The target is a bacterial DUF6883 domain-containing protein, possibly just one domain of it.

Target sequence: MKLPAAERAVIESAKIRDYLLSTSHPVGRFKAPFFASLGYTSANWHRLEADLRDLAISGDTEPGHDSPYGQKYEIRGTLKSPSGKLAEVVTIWIILFGGDVPQFVTAFPGETT

Starting nanobody, numbered sequentially along its chain: EVQLVESGGGLVRAGGSLRLSCAASLRTLSSGNFAVGWFRQDPGKEREFVAAILWSGGVTSYPDSVKGRFTISKDNARNAVYLQMNNLKPEDTAVYYCAVLKYLSFDKYLYDYWGQGTQVTVSS

Computed backbone of the complex, before any changes:
Amino acid sequence: MKLPAAERAVIESAKIRDYLLSTSHPVGRFKAPFFASLGYTSANWHRLEADLRDLAISGDTEPGHDSPYGQKYEIRGTLKSPSGKLAEVVTIWIILFGGDVPQFVTAFPGETT
Amino acid sequence: EVQLVESGGGLVRAGGSLRLSCAASLRTLSSGNFAVGWFRQDPGKEREFVAAILWSGGVTSYPDSVKGRFTISKDNARNAVYLQMNNLKPEDTAVYYCAVLKYLSFDKYLYDYWGQGTQVTVSS
Repeated sequence: MKLPAAERAVIESAKIRDYLLSTSHPVGRFKAPFFASLGYTSANWHRLEADLRDLAISGDTEPGHDSPYGQKYEIRGTLKSPSGKLAEVVTIWIILFGGDVPQFVTAFPGETT
Repeated sequence: EVQLVESGGGLVRAGGSLRLSCAASLRTLSSGNFAVGWFRQDPGKEREFVAAILWSGGVTSYPDSVKGRFTISKDNARNAVYLQMNNLKPEDTAVYYCAVLKYLSFDKYLYDYWGQGTQVTVSS
């Protein structure tokens, strides 16, 4: 199935610039080297945002575990990164109770075979 | 199922030390990277990050407010995480929570696994 209303998904720029790509974020720093190895930088952060939106639109998902805040969705997909590398990622989205638009929560490396 | 139980809180005078323990059932976690961390919360405020340790490699992370005074460590054999708190100050008074950061995220919408909390009170 597809993420409901994926074309209207919200991605806060701070989650890209100040978390996923930040080497100073308390836990984002554990992920930033992964994205940097793919060619994502603070200078081209829009590319990561666009690639995550493309995964949200094209990817298959299942409803995740319940949350007191809304319905979570997990999307696993392949990034065609700026470096030309292909990488598996998992993205987490939420549609808040009372809302109808997915919000980006986080992304992390997917498992390799 | 991840289960977390904190212990080791209490009342201590400024300059003193406490060691918090977190017993965790981690065997049901997926094979992804995760961290175990400590957070604290004053009444009426949001939870504050205190320390984290990456489970697979043992890399640690601390905010400047506790760096040099607090040390996070783990014991793989006991599935336990510890927070050694030295040179305690009255502003360290809070409820301390152990948490599993399954997605390496602080996002409130993830509802990461949390313990019940243990009170630490530092008197002047």

All structures and binding effects here are computed estimates, and none has been tested experimentally.

A52F+L54Q is expected to hurt binding relative to the starting design. Both changes lie in the binder's CDR2, where one adds an aromatic ring and the other replaces a hydrophobic side chain with an amide. Neither sequence can be placed reliably on the target, so contacts offer no explanation. The starting sequence remains the working design.

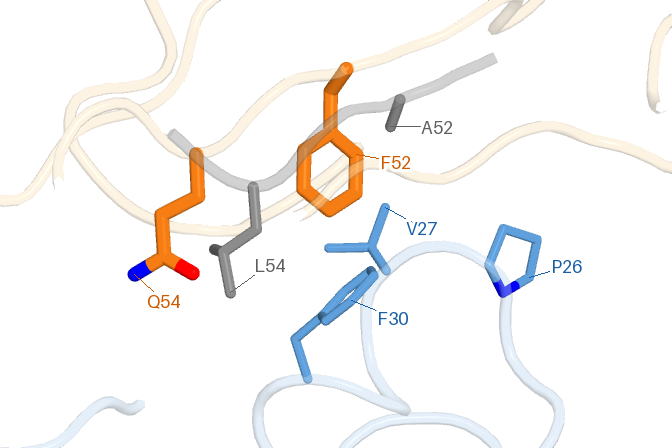
A52F+L54Q is shown near target P26, V27 and F30, with old side chains gray, new ones orange and target residues blue. Each close-up shows one of several predicted models, with close polar atoms joined by dashes; the text follows the consensus of the predictions, so the two can differ.

With S61N+L101D, predicted binding is weaker. A CDR2 hydroxyl becomes a larger amide, and a CDR3 leucine becomes an acid. The placement is again too uncertain to attribute the loss to either change, and both are dropped.

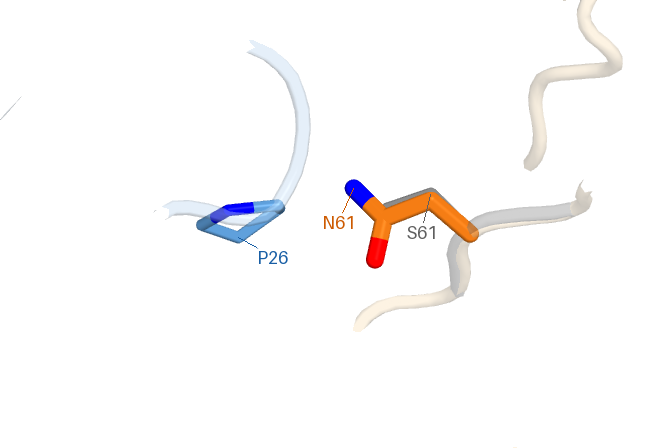
S61N is shown near target P26, with the old binder overlaid on the new pose.

K102R+F106L scores above the starting design and becomes the working design. With these two CDR3 changes, the binder takes up a well-defined position. Its L106 rests against target H25, P26 and V27, while R102 keeps the positive charge but finds no consistent partner. Leucine may fit this small loop patch better than a rigid ring, although the pairing prevents crediting it alone.

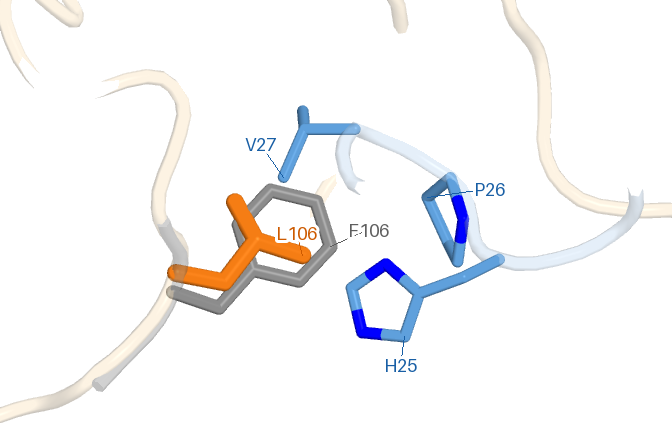
F106L is shown beside target H25, P26 and V27.

S105R+L106F scores far below the working design and is discarded. Binder S105 only grazes target Y19, V27 and T106, and L106 holds the H25–V27 loop. With arginine and phenylalanine in their places, the binding mode is no longer clear. Two larger neighbors may crowd this stretch of CDR3.

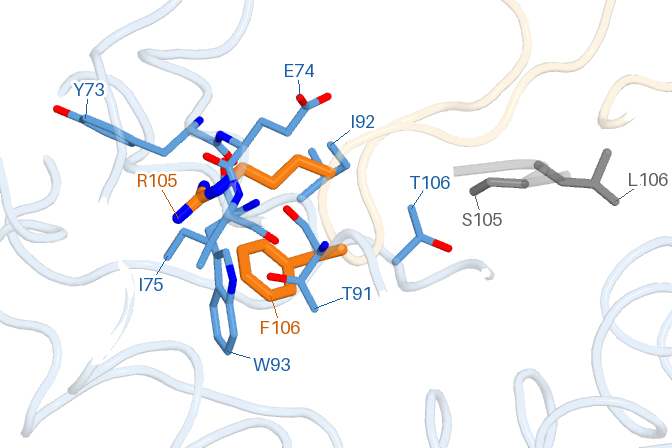
S105R+L106F is overlaid on the earlier design's pose, with target residues including E74, I92 and T106.

Predicted binding is much weaker with L54Y+L104F, so neither change is kept. In the working design, both leucines lie against target F30. Binder L104 also contacts target K31 and hydrogen-bonds through its backbone to target Y19 and K31. The variant has no dependable placement, perhaps because the space around F30 cannot take two more rings.

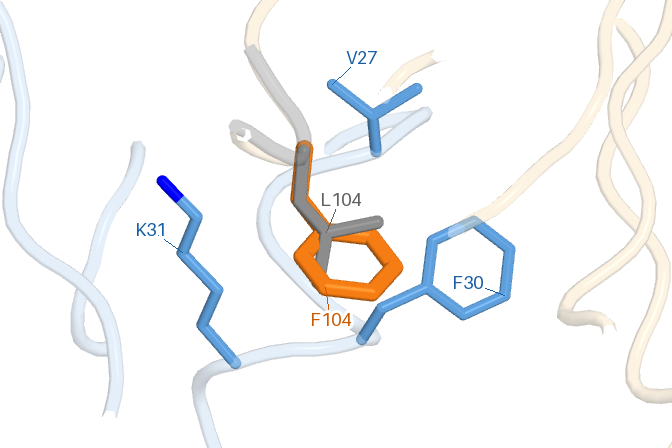
L104F is shown near target V27, F30 and K31.

S105G+Y111R is expected to hurt considerably and is set aside. Binder Y111 lies against target P68 and Y69, ring-shaped partners that suit an aromatic side chain. Arginine brings a charge there, while glycine removes the light contacts of binder S105 and may loosen CDR3. Either could explain why the model no longer settles on an arrangement.

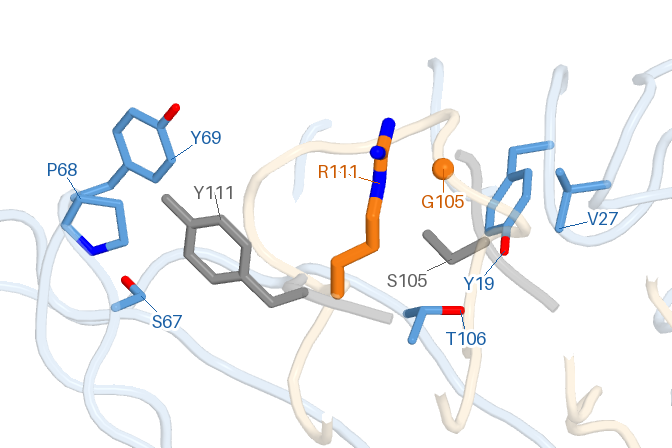
S105G+Y111R is shown with target Y19, V27, S67, P68, Y69 and T106.

T60I+S61G scores below the working design, which stays as it is. Binder I60 gains packing against target V27 and F30 but lacks the backbone hydrogen bond that T60 makes to target R29. G61 merely brushes R29, whereas S61 hydrogen-bonds to the backbone of target P26 and contacts F30. Binder A52 and V59 also lose contact with F30, and L104 stops packing against target K31. The new hydrophobic contacts apparently fail to repay these losses.

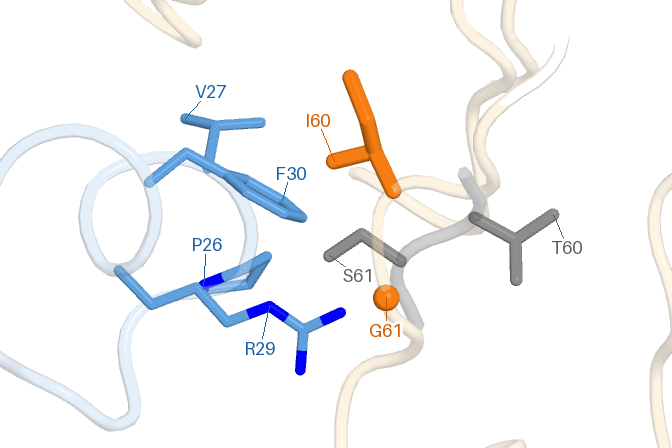
T60I+S61G is shown near target P26, V27, R29 and F30, with the old binder overlaid on the new pose.

For T60F+S61R, predicted binding is weaker, and the pair is not retained. Large side chains replace the two small CDR2 residues that hydrogen-bond to target R29 and P26, and the complex becomes uncertain. Crowding is plausible, as is repulsion between the new arginine and target R29.

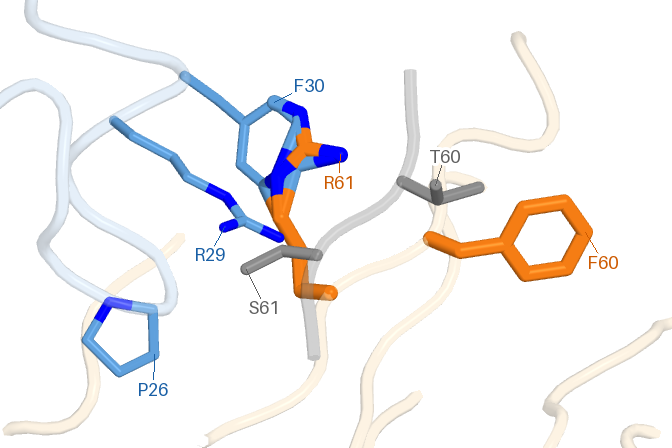
T60F+S61R is shown beside target P26, R29 and F30.

V59L+L104I is expected to help, and both changes enter the working design. Binder L59 keeps the contact that valine makes with target F30. I104 retains packing against target F30 and K31 and adds V27, keeping the backbone hydrogen bond to target Y19 but losing the one to K31. These modest reshapings of aliphatic side chains may fill the surface around F30 more closely, though their separate contributions are unknown.

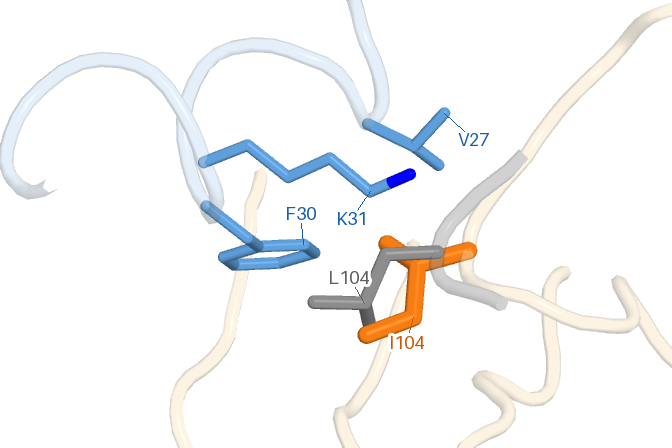
L104I is shown with target V27, F30 and K31.

I104L+L106F scores below the new working design and is dropped. Binder L104 regains the backbone hydrogen bond to target K31 but gives up packing against V27. F106 reaches the same target residues as leucine, H25, P26 and V27, so the ring can be accommodated but gains no new partner. The result suggests that fit around V27 matters more than the extra hydrogen bond, although either change could be responsible.

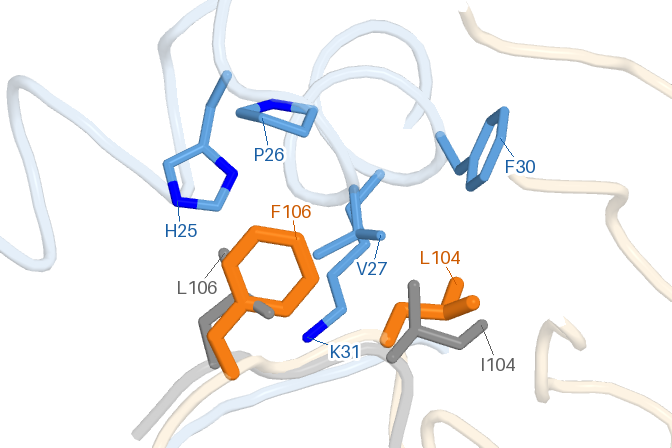
I104L+L106F is shown against target H25, P26, V27, F30 and K31.

N33L+L106I is expected to hurt, leaving the working design unchanged. In CDR1, binder N33 sits against target F108, whereas leucine only skims target P109. Binder I106 keeps target H25 and V27 but loses P26, possibly because it branches closer to the backbone than leucine does. Both positions give up packing, so hydrophobicity alone seems insufficient.

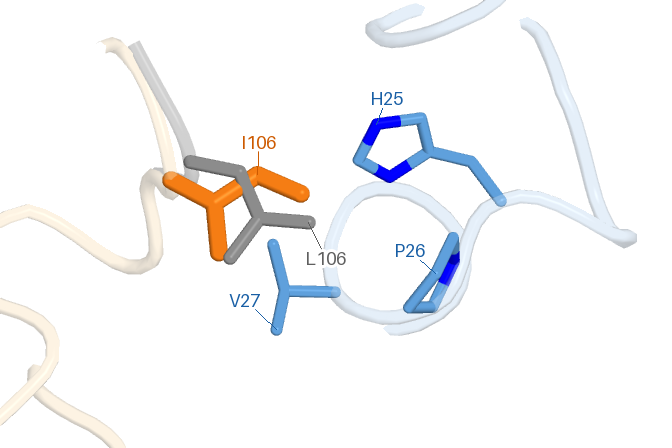
L106I is shown beside target H25, P26 and V27.

Predicted binding falls sharply with L59G+T60R, and the variant is discarded. Glycine removes the side chain that covers target F30. Binder T60, now only in light contact with target R29 and F30, becomes a long cation close to a target arginine. Lost packing and charge repulsion could both contribute to the unresolved placement.

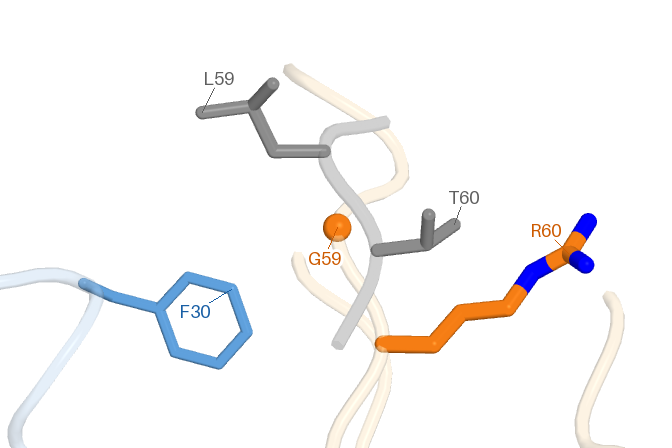
L59G+T60R is shown near target F30.

L54K+Y103R scores far below the working design and is not kept. Binder L54 contacts target F30. Y103 packs against target I92, T106 and F108, hydrogen-bonds to target E74, and forms a backbone hydrogen bond to target K31. Arginine could in principle pair with E74, but no trustworthy complex emerges. Flexible, charged side chains are probably poor replacements on these largely nonpolar surfaces.

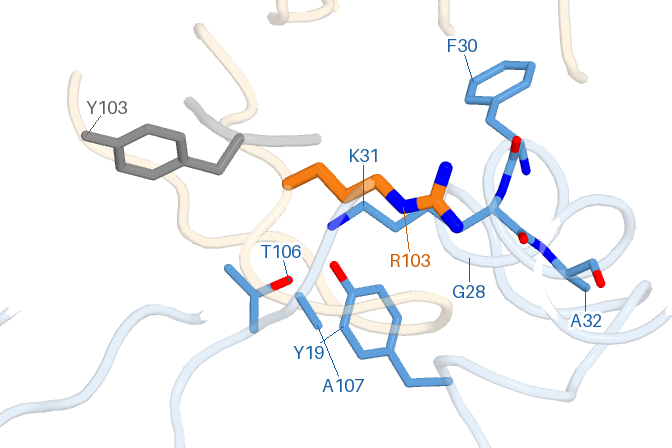
Y103R is overlaid on the earlier design's pose, with target residues including Y19, F30, K31 and T106.

L106N+Y111L is expected to hurt greatly, and both changes are dropped. Asparagine puts a polar amide where binder L106 covers target H25, P26 and V27, and the binding mode becomes unclear. Binder Y111 has no consistent target contact in this working design, making position 106 the likelier cause, though an indirect effect on CDR3 shape remains possible.

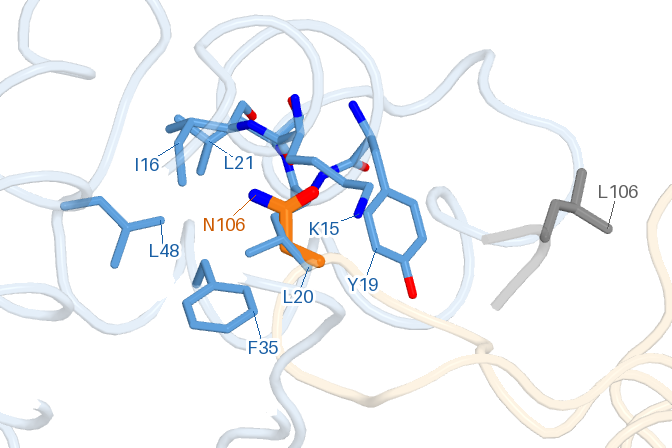
L106N is overlaid on the earlier design's pose, with target residues including K15, I16, Y19 and L20.

With S105F+L106I, predicted binding is much weaker, and the working design stands. Binder S105 lightly touches target Y19, V27, V105 and T106, and the variant cannot be positioned with confidence. Since the earlier variant carrying I106 stays in place, the added ring is the stronger suspect. Light contact does not necessarily mean there is room to grow.

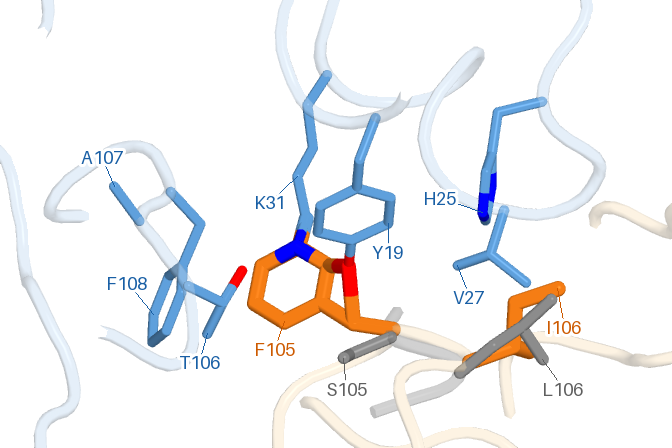
S105F+L106I is shown with target residues including Y19, H25, V27 and T106.

S61N+L101K scores far below the working design and is set aside. Binder S61 hydrogen-bonds to the backbone of target P26 and nestles against R29 and F30, while binder L101 just reaches target V27. No reliable arrangement survives the changes. Asparagine may not reproduce the short serine bond, and lysine adds charge near a nonpolar residue.

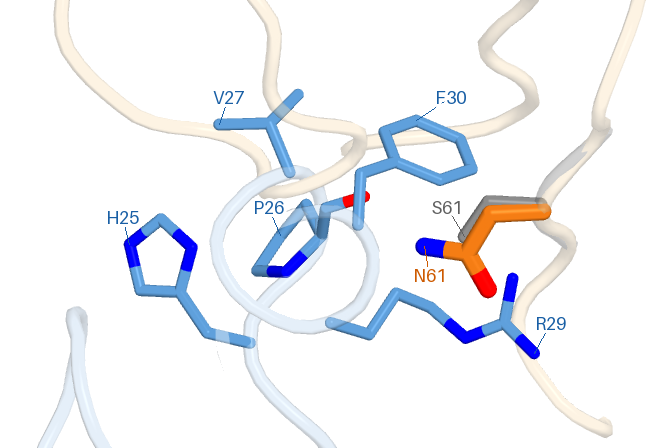
S61N is overlaid on the earlier design's pose near target H25, P26, V27, R29 and F30.

L54F+Y111R is expected to hurt substantially and is not carried forward. Phenylalanine enlarges a binder side chain already touching target F30, and the placement becomes uncertain, as it does in the variant with tyrosine there. Crowding is plausible, but Y111R also appears in an earlier large loss, so the ring cannot take all the blame.

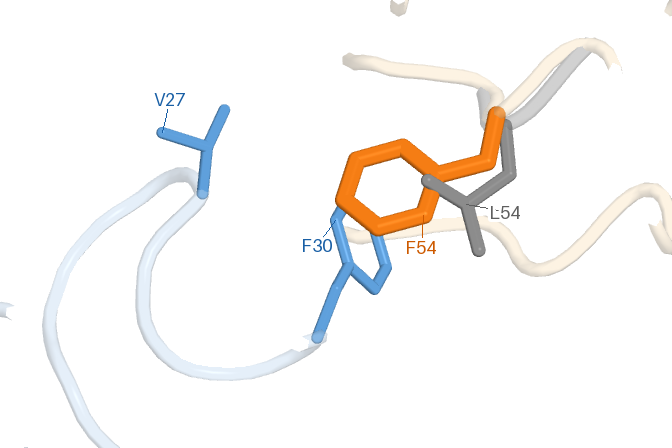
L54F is overlaid on the earlier design's pose beside target V27 and F30.

Y103L+I104G gives much weaker predicted binding and is discarded. Leucine lacks the hydroxyl available to target E74 and the broad ring that meets target I92, T106 and F108. Glycine removes the side chain contacting target V27, F30 and K31. The complex becomes ill-defined, suggesting that these adjacent binder residues together anchor CDR3.

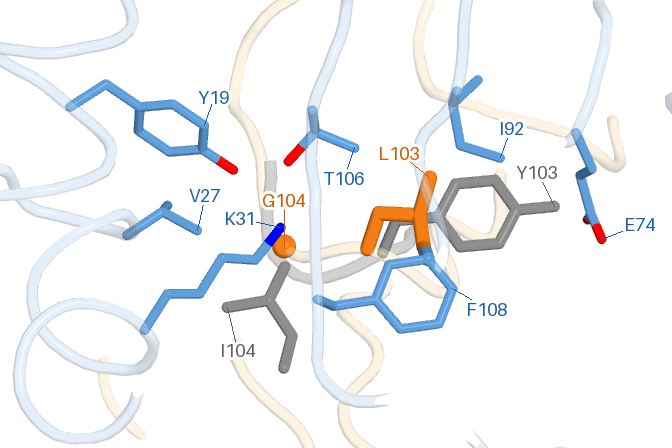
Y103L+I104G is shown with target Y19, V27, K31, E74, I92, T106 and F108.

L54T+Y109S scores far above the working design and replaces it. Binder T54 still contacts target F30 with a smaller side chain. Binder Y109 packs against target Y69, I94 and L96; serine keeps only I94 but gains a backbone hydrogen bond to target S67. Binder Y111 also lies against target P68 and Y69 again. Less bulk may let the loops settle more closely, though neither change is tested alone.

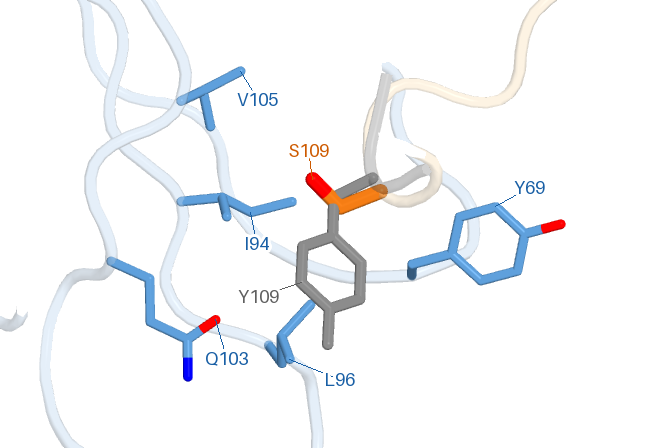
Y109S is shown near target Y69, I94, L96, Q103 and V105.

This is the best design overall, with a confidently modelled interface and much stronger predicted binding than the start. It carries L54T+V59L+K102R+L104I+F106L+Y109S.

Final sequence: EVQLVESGGGLVRAGGSLRLSCAASLRTLSSGNFAVGWFRQDPGKEREFVAAITWSGGLTSYPDSVKGRFTISKDNARNAVYLQMNNLKPEDTAVYYCAVLRYISLDKSLYDYWGQGTQVTVSS

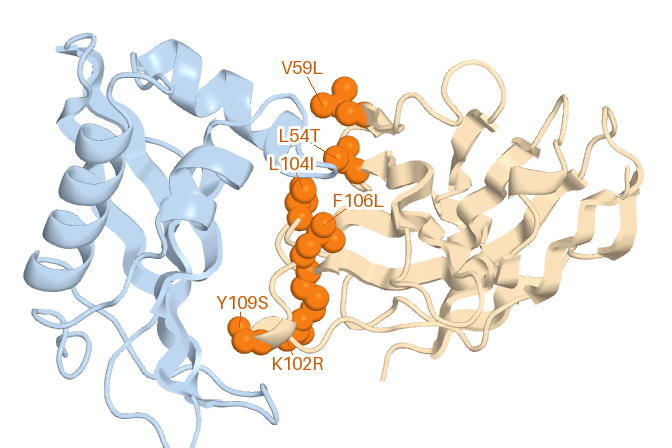
The final complex is shown with the target pale blue, the binder pale orange and side chains that differ from the start as orange spheres.

The predictions favor a binder that covers target H25–K31 with compact, mostly aliphatic side chains: leucine at binder 106 on H25, P26 and V27, isoleucine at 104 on V27, F30 and K31, and leucine at 59 and threonine at 54 on F30. Serine at binder 61 supplies a short hydrogen bond to the target P26 backbone, while framework F49 packs against that proline.

Aromatic rings are favored at binder 103, against target I92, T106 and F108, and at 111, against target P68 and Y69. Small polar residues suit binder 33, 105 and 109, and the backbone at 103, 104 and 109 bonds to target K31, Y19 and S67, respectively. Binder D107 forms a salt bridge with target K15 and joins binder L110 on target V105.

The predictions disfavor extra bulk at binder 54, 60, 61 and 105, glycine in place of packing side chains, and a polar residue at 106. Added positive charge also looks unpromising, with binder K67 already near target R29 and binder R102 near target K72. Because every variant combines two changes, these preferences for individual positions remain inferences.